User: An aspartate sits on a loop of my target, next to a proline and an isoleucine. The protein is an FtsK gamma domain-containing protein from the Bacillus cereus group.

Target: MNVMKHKHMELYEAAKKHVVYRARLGEPVSVSNLQRQFRIGHTWASKIMDQLQQNRVVSAPDPITNQRVVLVNKNTI

Starting nanobody: QVKLQESGGGLVQPGGSLRLSCASSVPISIFSAMGWYRQAPGKQRELVAGITRNGKTHYADSVKGRFTISRDDAKNTVFLQMNSLTTEDTAVYYCNARNFSGGKNKQYWGQGTQVTVSS

Structure prediction before any mutation:
């Protein structure tokens, strides 16, 4: 259990860096993007995305595309 | 400049049908998604239906099974087929398009077309 929480926190921090990098490229992010980038299932990717939204790193999902806009300044890595 | 023009609104009896059209001044393939919103008097504008560039659709629960969104890229047009209309569908219907560009989700709106469902 504690090992899985530690791995989740590591994944969260990697996902945060990833979405900031995509914003620098002008690219949107989505749960599917996280799934492909980190080779994880939908449930785990959705939990990461929800945390990113709760922490104001990404916007709420677009209701049609499910894409998110990155809200943080590139200088705040 | 992107311009969106709705047409096909009007007065219809309950149980009737209407087909709305939204013509774009630019190819609709440039938008990540297009959709229809509606606003009834005294209410906030709400999403009715959306369609992505790849053809994936989304519907509000209140219209699911009665409304169908479609696109014709050759005509730069998105359609909303509205069947089994009720008085609750009375509203101004707005075409919307989105483009993700430069890290932002830009939106474009038409002027709206009135749909009135009344005996």
């Amino acid at each position: 259990m504690n090992v899985m929480k530690h791995k989740h926190m590591e994944l969260y921090e990697a996902a945060k860096k990833h979405v900031v990098y995509r914003a620098r490229l002008g690219e949107p992010v989505s749960v599917s993007n996280l799934q492909r980038q980190f080779r994880i299932g939908h449930t785990w990717a959705s939990k990461i995305m929800d945390q990113l939204q709760q922490n104001r790193v990404v916007s709420a999902p677009d209701p049609i595309t499910n894409q998110r806009v990155v809200l943080v300044n590139k200088n705040t890595i | 400049q992107v311009k969106l023009q709705e047409s096909g609104g009007g007065l219809v009896q309950p149980g009737g049908s209407l087909r709305l059209s939204c013509a774009s001044s630019v190819p609709i393939s440039i938008f990540s998604a297009m959709g229809w919103y509606r606003q009834a008097p005294g209410k906030q504008r709400e999403l009715v239906a959306g369609i992505t560039r790849n053809g994936k659709t989304h519907y509000a629960d209140s219209v699911k099974g009665r409304f169908t969104i479609s696109r014709d890229d050759a005509k730069n047009t998105v359609f909303l087929q509205m069947n089994s209309l009720t008085t609750e569908d009375t509203a101004v219907y707005y075409c919307n398009a989105r483009n993700f560009s430069g890290g932002k989700n830009k939106q474009y709106w038409g002027q709206g077309t009135q749909v009135t469902v009344s005996s």

How does the nanobody meet that aspartate?

Advisor: Numbering sequentially along each chain, the nanobody's CDR3 offers the target's Asp62 a salt bridge from Arg98 and a hydrogen bond from Asn105. Its Ala33, Leu47 and Thr52 gather around the target's Ile64. All structures here, and all gains or losses in binding, are computed rather than measured.

User: Is N105K, which replaces that hydrogen-bonding asparagine, worth synthesizing for tighter binding?

Advisor: Probably not; predicted binding is about the same. Lys105 forms a salt bridge with the target's Asp62, which Phe100 now touches too. With Arg98 already paired there, another positive charge may add little.

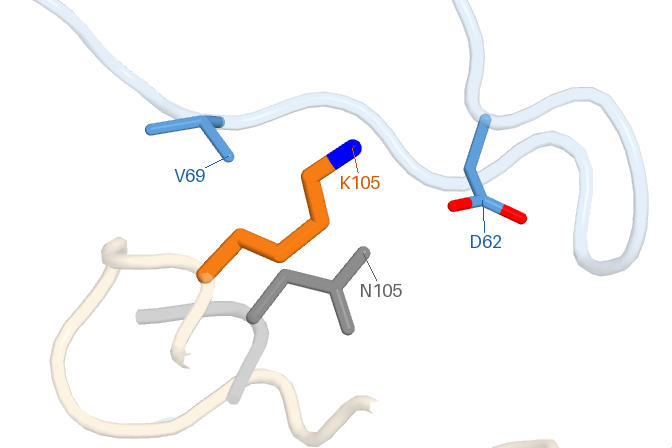
N105K beside Asp62 and Val69, with the old side chain gray, the new one orange and target residues blue. In every panel, a dashed line is a polar contact in that particular model; the discussion ignores those that don't recur across predictions.

User: Ile51 in CDR2 only grazes the target's Ile64. Does I51H tighten or loosen the complex?

Advisor: It loosens the modelled complex, leaving no reliable pose. So faint a contact doesn't explain that; perhaps histidine disturbs the nanobody's own core.

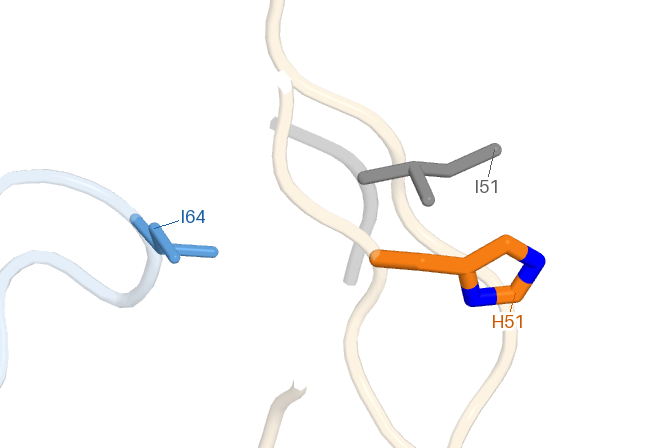
I51H with the target's Ile64.

User: What would you expect from R98S, G102W and G103Y together? Arg98 contacts the target's Asp62 and Ile64, while both glycines brush Gly26, and Gly103 also Val69.

Advisor: I expect weaker binding, and the variant cannot be placed with confidence. Losing the salt bridge or crowding the loop with rings could be responsible, but the mutations can't be separated.

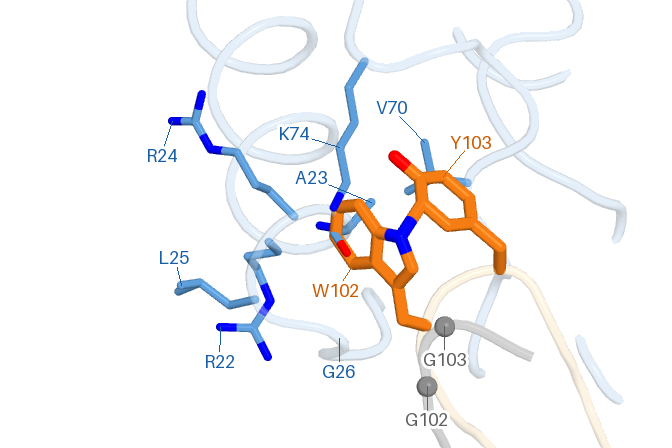
G102W and G103Y laid onto the parent's pose, near the target's Ala23, Arg24, Gly26 and Val70.

User: How does F100L with G103L look? Phe100 rests on the target's Glu27, Pro28 and Val69, and Gly103 makes only glancing contact.

Advisor: Promising: predicted binding improves, and this becomes the parent sequence. Leu100 lies against the target's Asp62 and Gln67, and Leu103 reaches Ala23 on a helix. Gly102 gains a backbone hydrogen bond with the target's Val70, though Asn105 loses its bond to Asp62. The pair seems to reseat CDR3, so they share the credit.

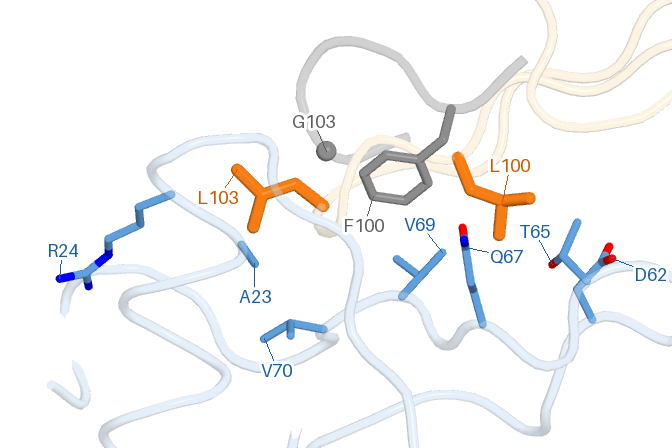
F100L and G103L among the target's Ala23, Asp62, Gln67 and Val70.

User: Gly102 now has that backbone bond to Val70. What does G102P do to affinity?

Advisor: It lowers predicted affinity. Pro102 keeps the bond and adds contact with the target's Ala23 and Gly26, so the contacts don't account for the loss. The loop may need a shape that glycine adopts more easily.

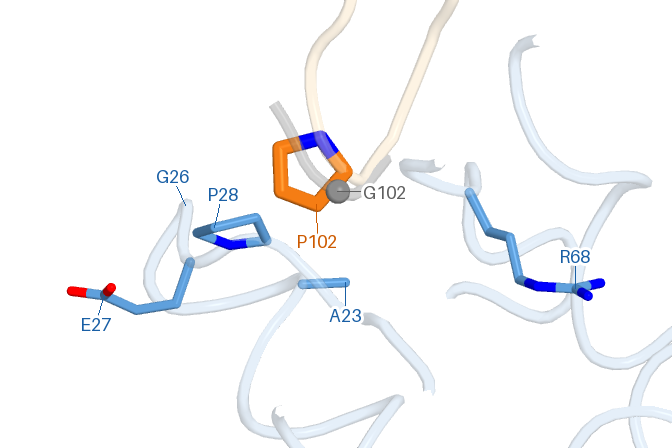
G102P near the target's Ala23, Gly26 and Glu27.

User: Is I51V with L100E worth making? Ile51 skims the target's Ile64, and Leu100 sits against Asp62 and Gln67.

Advisor: No, it is predicted to bind worse. Glu100 hydrogen-bonds to the target's Thr65 but brings a negative charge close to Asp62. Val51 still only skims Ile64, so repulsion is the likelier cause, though neither mutation appears alone.

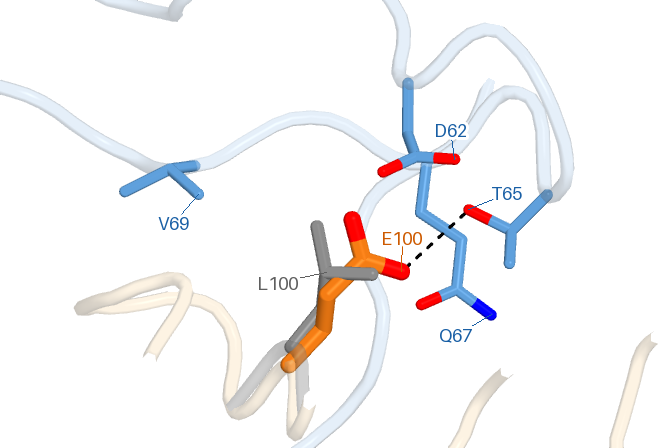
L100E beside the target's Asp62, Thr65 and Gln67.

User: Ser101 lightly touches the target's Ala23, Gly26 and Glu27. Does S101R tighten or loosen things?

Advisor: The computed complex loosens. Arg101 merely brushes Ala23 and Gly26, forming no salt bridge with Glu27. Leu100 picks up the target's Thr65, and Leu103 its Arg24 and Val70, so the contacts offer no clear explanation.

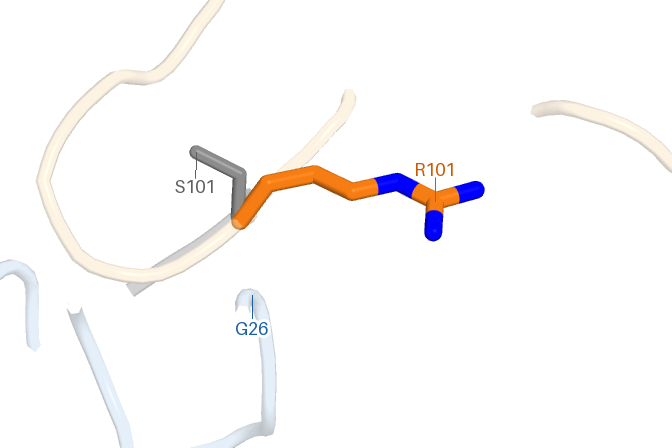
S101R next to the target's Gly26.

User: What do you expect of S101T, L103V and K104S? Ser101 has those light contacts, Leu103 leans on the target's Ala23, and Lys104 grazes Val69.

Advisor: Stronger binding is predicted, making this the parent sequence. Val103 meets the target's Ile77, while Thr101 and Ser104 stay peripheral. Asn105 regains its hydrogen bond to Asp62, and Arg98 keeps its salt bridge with less packing there. The loop may settle more comfortably, but no single mutation can be credited.

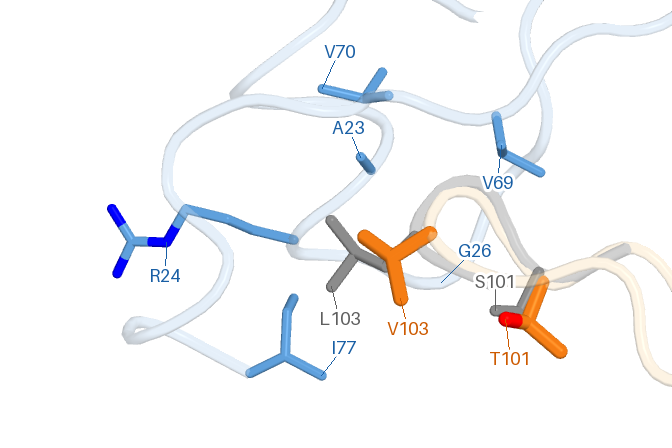
S101T and L103V near the target's Ala23, Gly26 and Ile77.

User: In this parent, Leu100 nestles among the target's Pro28, Asp62, Gln67 and Val69. How does L100K look?

Advisor: Very poor: predicted binding deteriorates sharply, and no dependable pose emerges. Although Asp62 is close, proline and valine make this spot partly nonpolar, and shielding a charge from water there is probably costly.

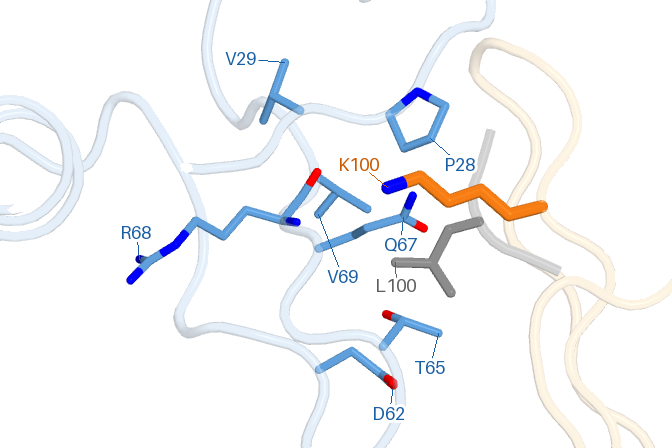
L100K laid onto the parent's pose, among the target's Pro28, Asp62, Gln67 and Val69.

User: What do H58K, V103L and N105K do to affinity? His58 grazes the target's Pro63, Val103 touches Ile77, and Asn105 bonds to Asp62.

Advisor: Nothing meaningful; predicted affinity holds steady and the parent stays. Lys58 lies against Pro63 and hydrogen-bonds to its backbone, Leu103 contacts Ala23, and Lys105 makes a salt bridge with Asp62. New polar contacts may only repay the cost of shedding water.

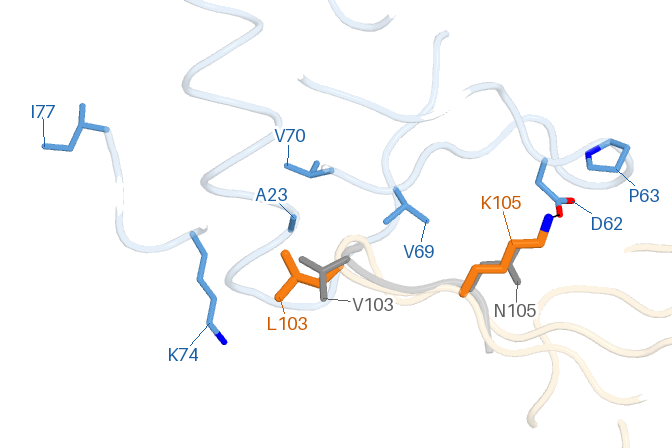
V103L and N105K with the target's Ala23, Asp62 and Ile77.

User: Is G102P worth synthesizing in the current parent, where Gly102 still bonds to the target's Val70?

Advisor: No, the prediction is again weaker binding. Pro102 retains the bond and touches the target's Ala23, Gly26 and Glu27. Arg98 shifts its packing from Ile64 to Asp62, Val103 gains Ala23, and Asn105 loses its hydrogen bond. A setback in both backgrounds suggests that proline's rigidity suits this loop badly.

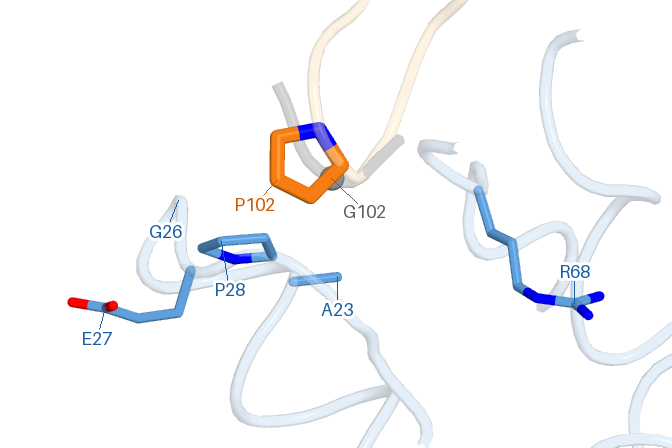
G102P beside the target's Ala23, Gly26, Glu27 and Pro28.

User: Does R98M with L100K tighten or loosen the complex? Arg98 holds the target's Asp62 and Ile64, and Leu100 lies between Pro28 and Gln67.

Advisor: It greatly loosens the modelled complex, with no trustworthy pose. Methionine cannot form the salt bridge, but L100K alone already does severe predicted damage, so this says little about Arg98.

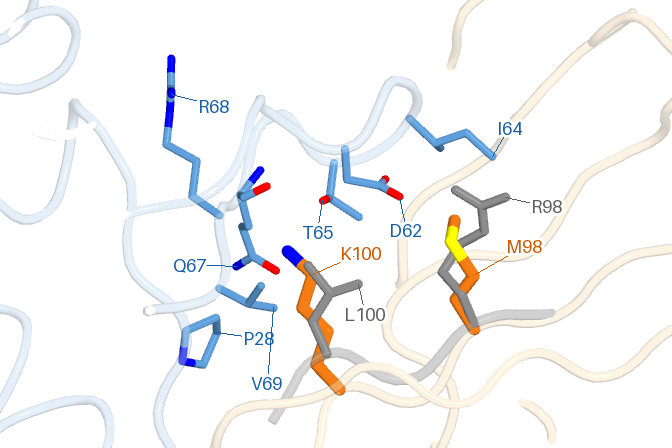
R98M and L100K laid onto the parent's pose, near the target's Asp62, Ile64 and Val69.

User: What would you expect from R98S with V103P, replacing the salt-bridging arginine and the valine on the target's Ile77?

Advisor: I expect much weaker binding, and the pose is unresolved. Serine leaves Asp62 without its charged partner, and proline constrains the backbone; either could be to blame.

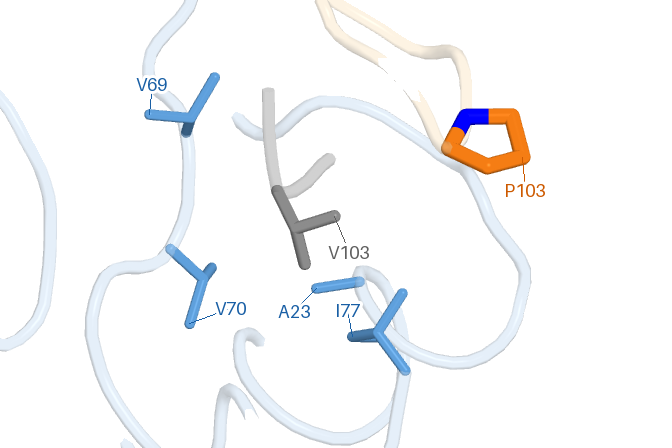
V103P laid onto the parent's pose, near the target's Ala23, Val70 and Ile77.

User: How do G35A, T52Q and L100F look? Gly35 skims the target's Ile64, Thr52 rests on Ile64 and Thr65, and Leu100 contacts Pro28, Asp62, Gln67 and Val69.

Advisor: Poor; computed binding deteriorates. Ala35 remains marginal, Gln52 bonds to Ile64's backbone and keeps Thr65, and Phe100 lies along the target's Gln67, Arg68 and Val69. Arg98 and Val103 gain some packing, but Ala33 and Arg98 both lose Ile64. Disturbing the fit around that isoleucine is a plausible cause, though I can't assign it to one mutation.

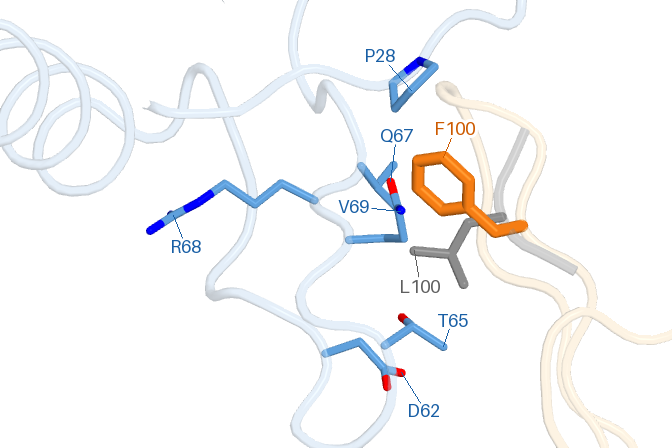
L100F along the target's Gln67, Arg68 and Val69.

User: What does L100I alone do to affinity, starting from those same leucine contacts?

Advisor: Predicted affinity is essentially unchanged, so leucine stays. Ile100 touches the target's Asp62, Thr65 and Gln67. Arg98 gains packing on Asp62 and Val103 on Ala23, while Asn105's hydrogen bond disappears. A nonpolar side chain of the same size seems to serve equally well.

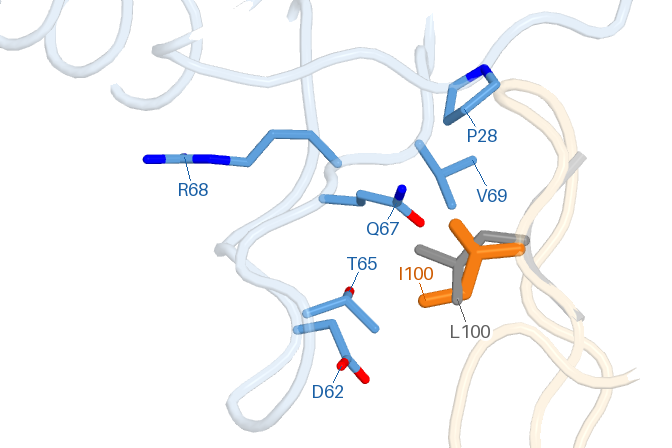
L100I near the target's Asp62, Thr65 and Gln67.

User: Is L100T with G102N worth making? That changes the same leucine and the glycine bonded to the target's Val70.

Advisor: No, it is predicted to bind far worse. Thr100 touches the target's Asp62 and hydrogen-bonds to Gln67, but gives up Pro28 and Val69. Asn102 just grazes Val69, and the Val70 bond is gone, as is Asn105's bond. Thr101 gains the target's Glu27 and Pro28, which suggests that one or both mutations displace the loop.

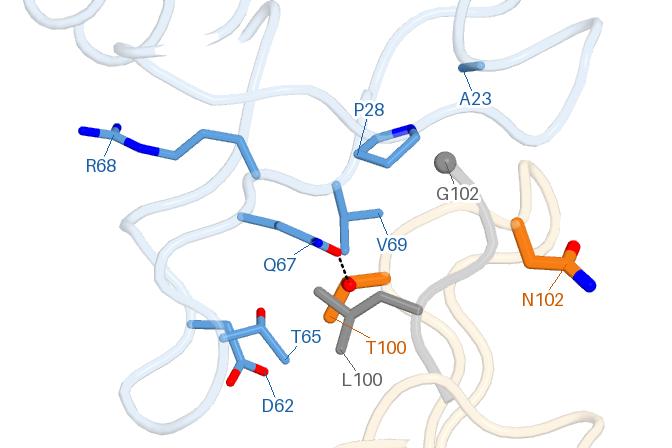
L100T and G102N among the target's Pro28, Asp62, Gln67 and Val69.

User: Val103 rests on the target's Ile77. Does V103Y tighten or loosen the complex?

Advisor: It tightens the modelled complex and is carried forward. Tyr103 spans the target's Ala23, Arg24, Val70, Asn73 and Lys74, and hydrogen-bonds to Asn73's backbone. Its ring probably covers nonpolar surface that valine leaves open, while its hydroxyl can satisfy a polar partner. The earlier setback involving Tyr103 may therefore reflect the accompanying R98S and G102W, or the different parent.

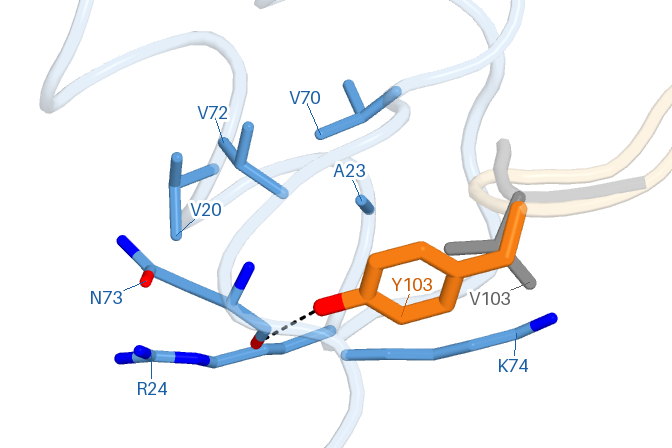
V103Y among the target's Ala23, Arg24, Val70, Asn73 and Lys74.

User: Which design is best overall?

Advisor: That last variant, which carries F100L, S101T, G103Y and K104S relative to the start. It is predicted to bind far better, with moderate confidence in the interface.

Final nanobody: QVKLQESGGGLVQPGGSLRLSCASSVPISIFSAMGWYRQAPGKQRELVAGITRNGKTHYADSVKGRFTISRDDAKNTVFLQMNSLTTEDTAVYYCNARNLTGYSNKQYWGQGTQVTVSS

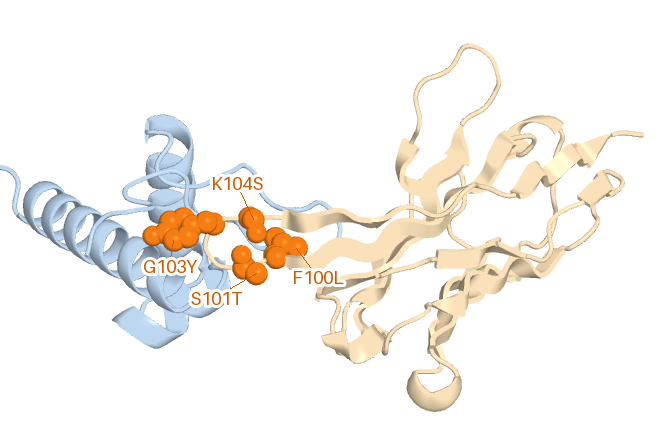
The final complex, with the target pale blue, the nanobody pale orange and side chains that differ from the start as orange spheres.

User: What does this target want from a binder?

Advisor: The predictions favor a grip on the target's Asp62 loop, extended by CDR3 toward the helix bearing Ala23. The nanobody's Ala33, Leu47 and Thr52 surround Ile64, and Arg98 pairs with Asp62. Every variant lacking that arginine fares worse, though each has other mutations too. Asparagine or lysine serves at position 105.

Position 100 favors a medium-sized nonpolar side chain, leucine or isoleucine. Position 102 favors glycine, whose backbone bonds to the target's Gly26 and Val70 in the final model. Position 103 favors tyrosine, combining broad packing with a hydrogen bond.

The predictions argue against charge at 100, arginine at 101, proline at 102 and histidine at 51, and extra contacts alone do not ensure better computed binding.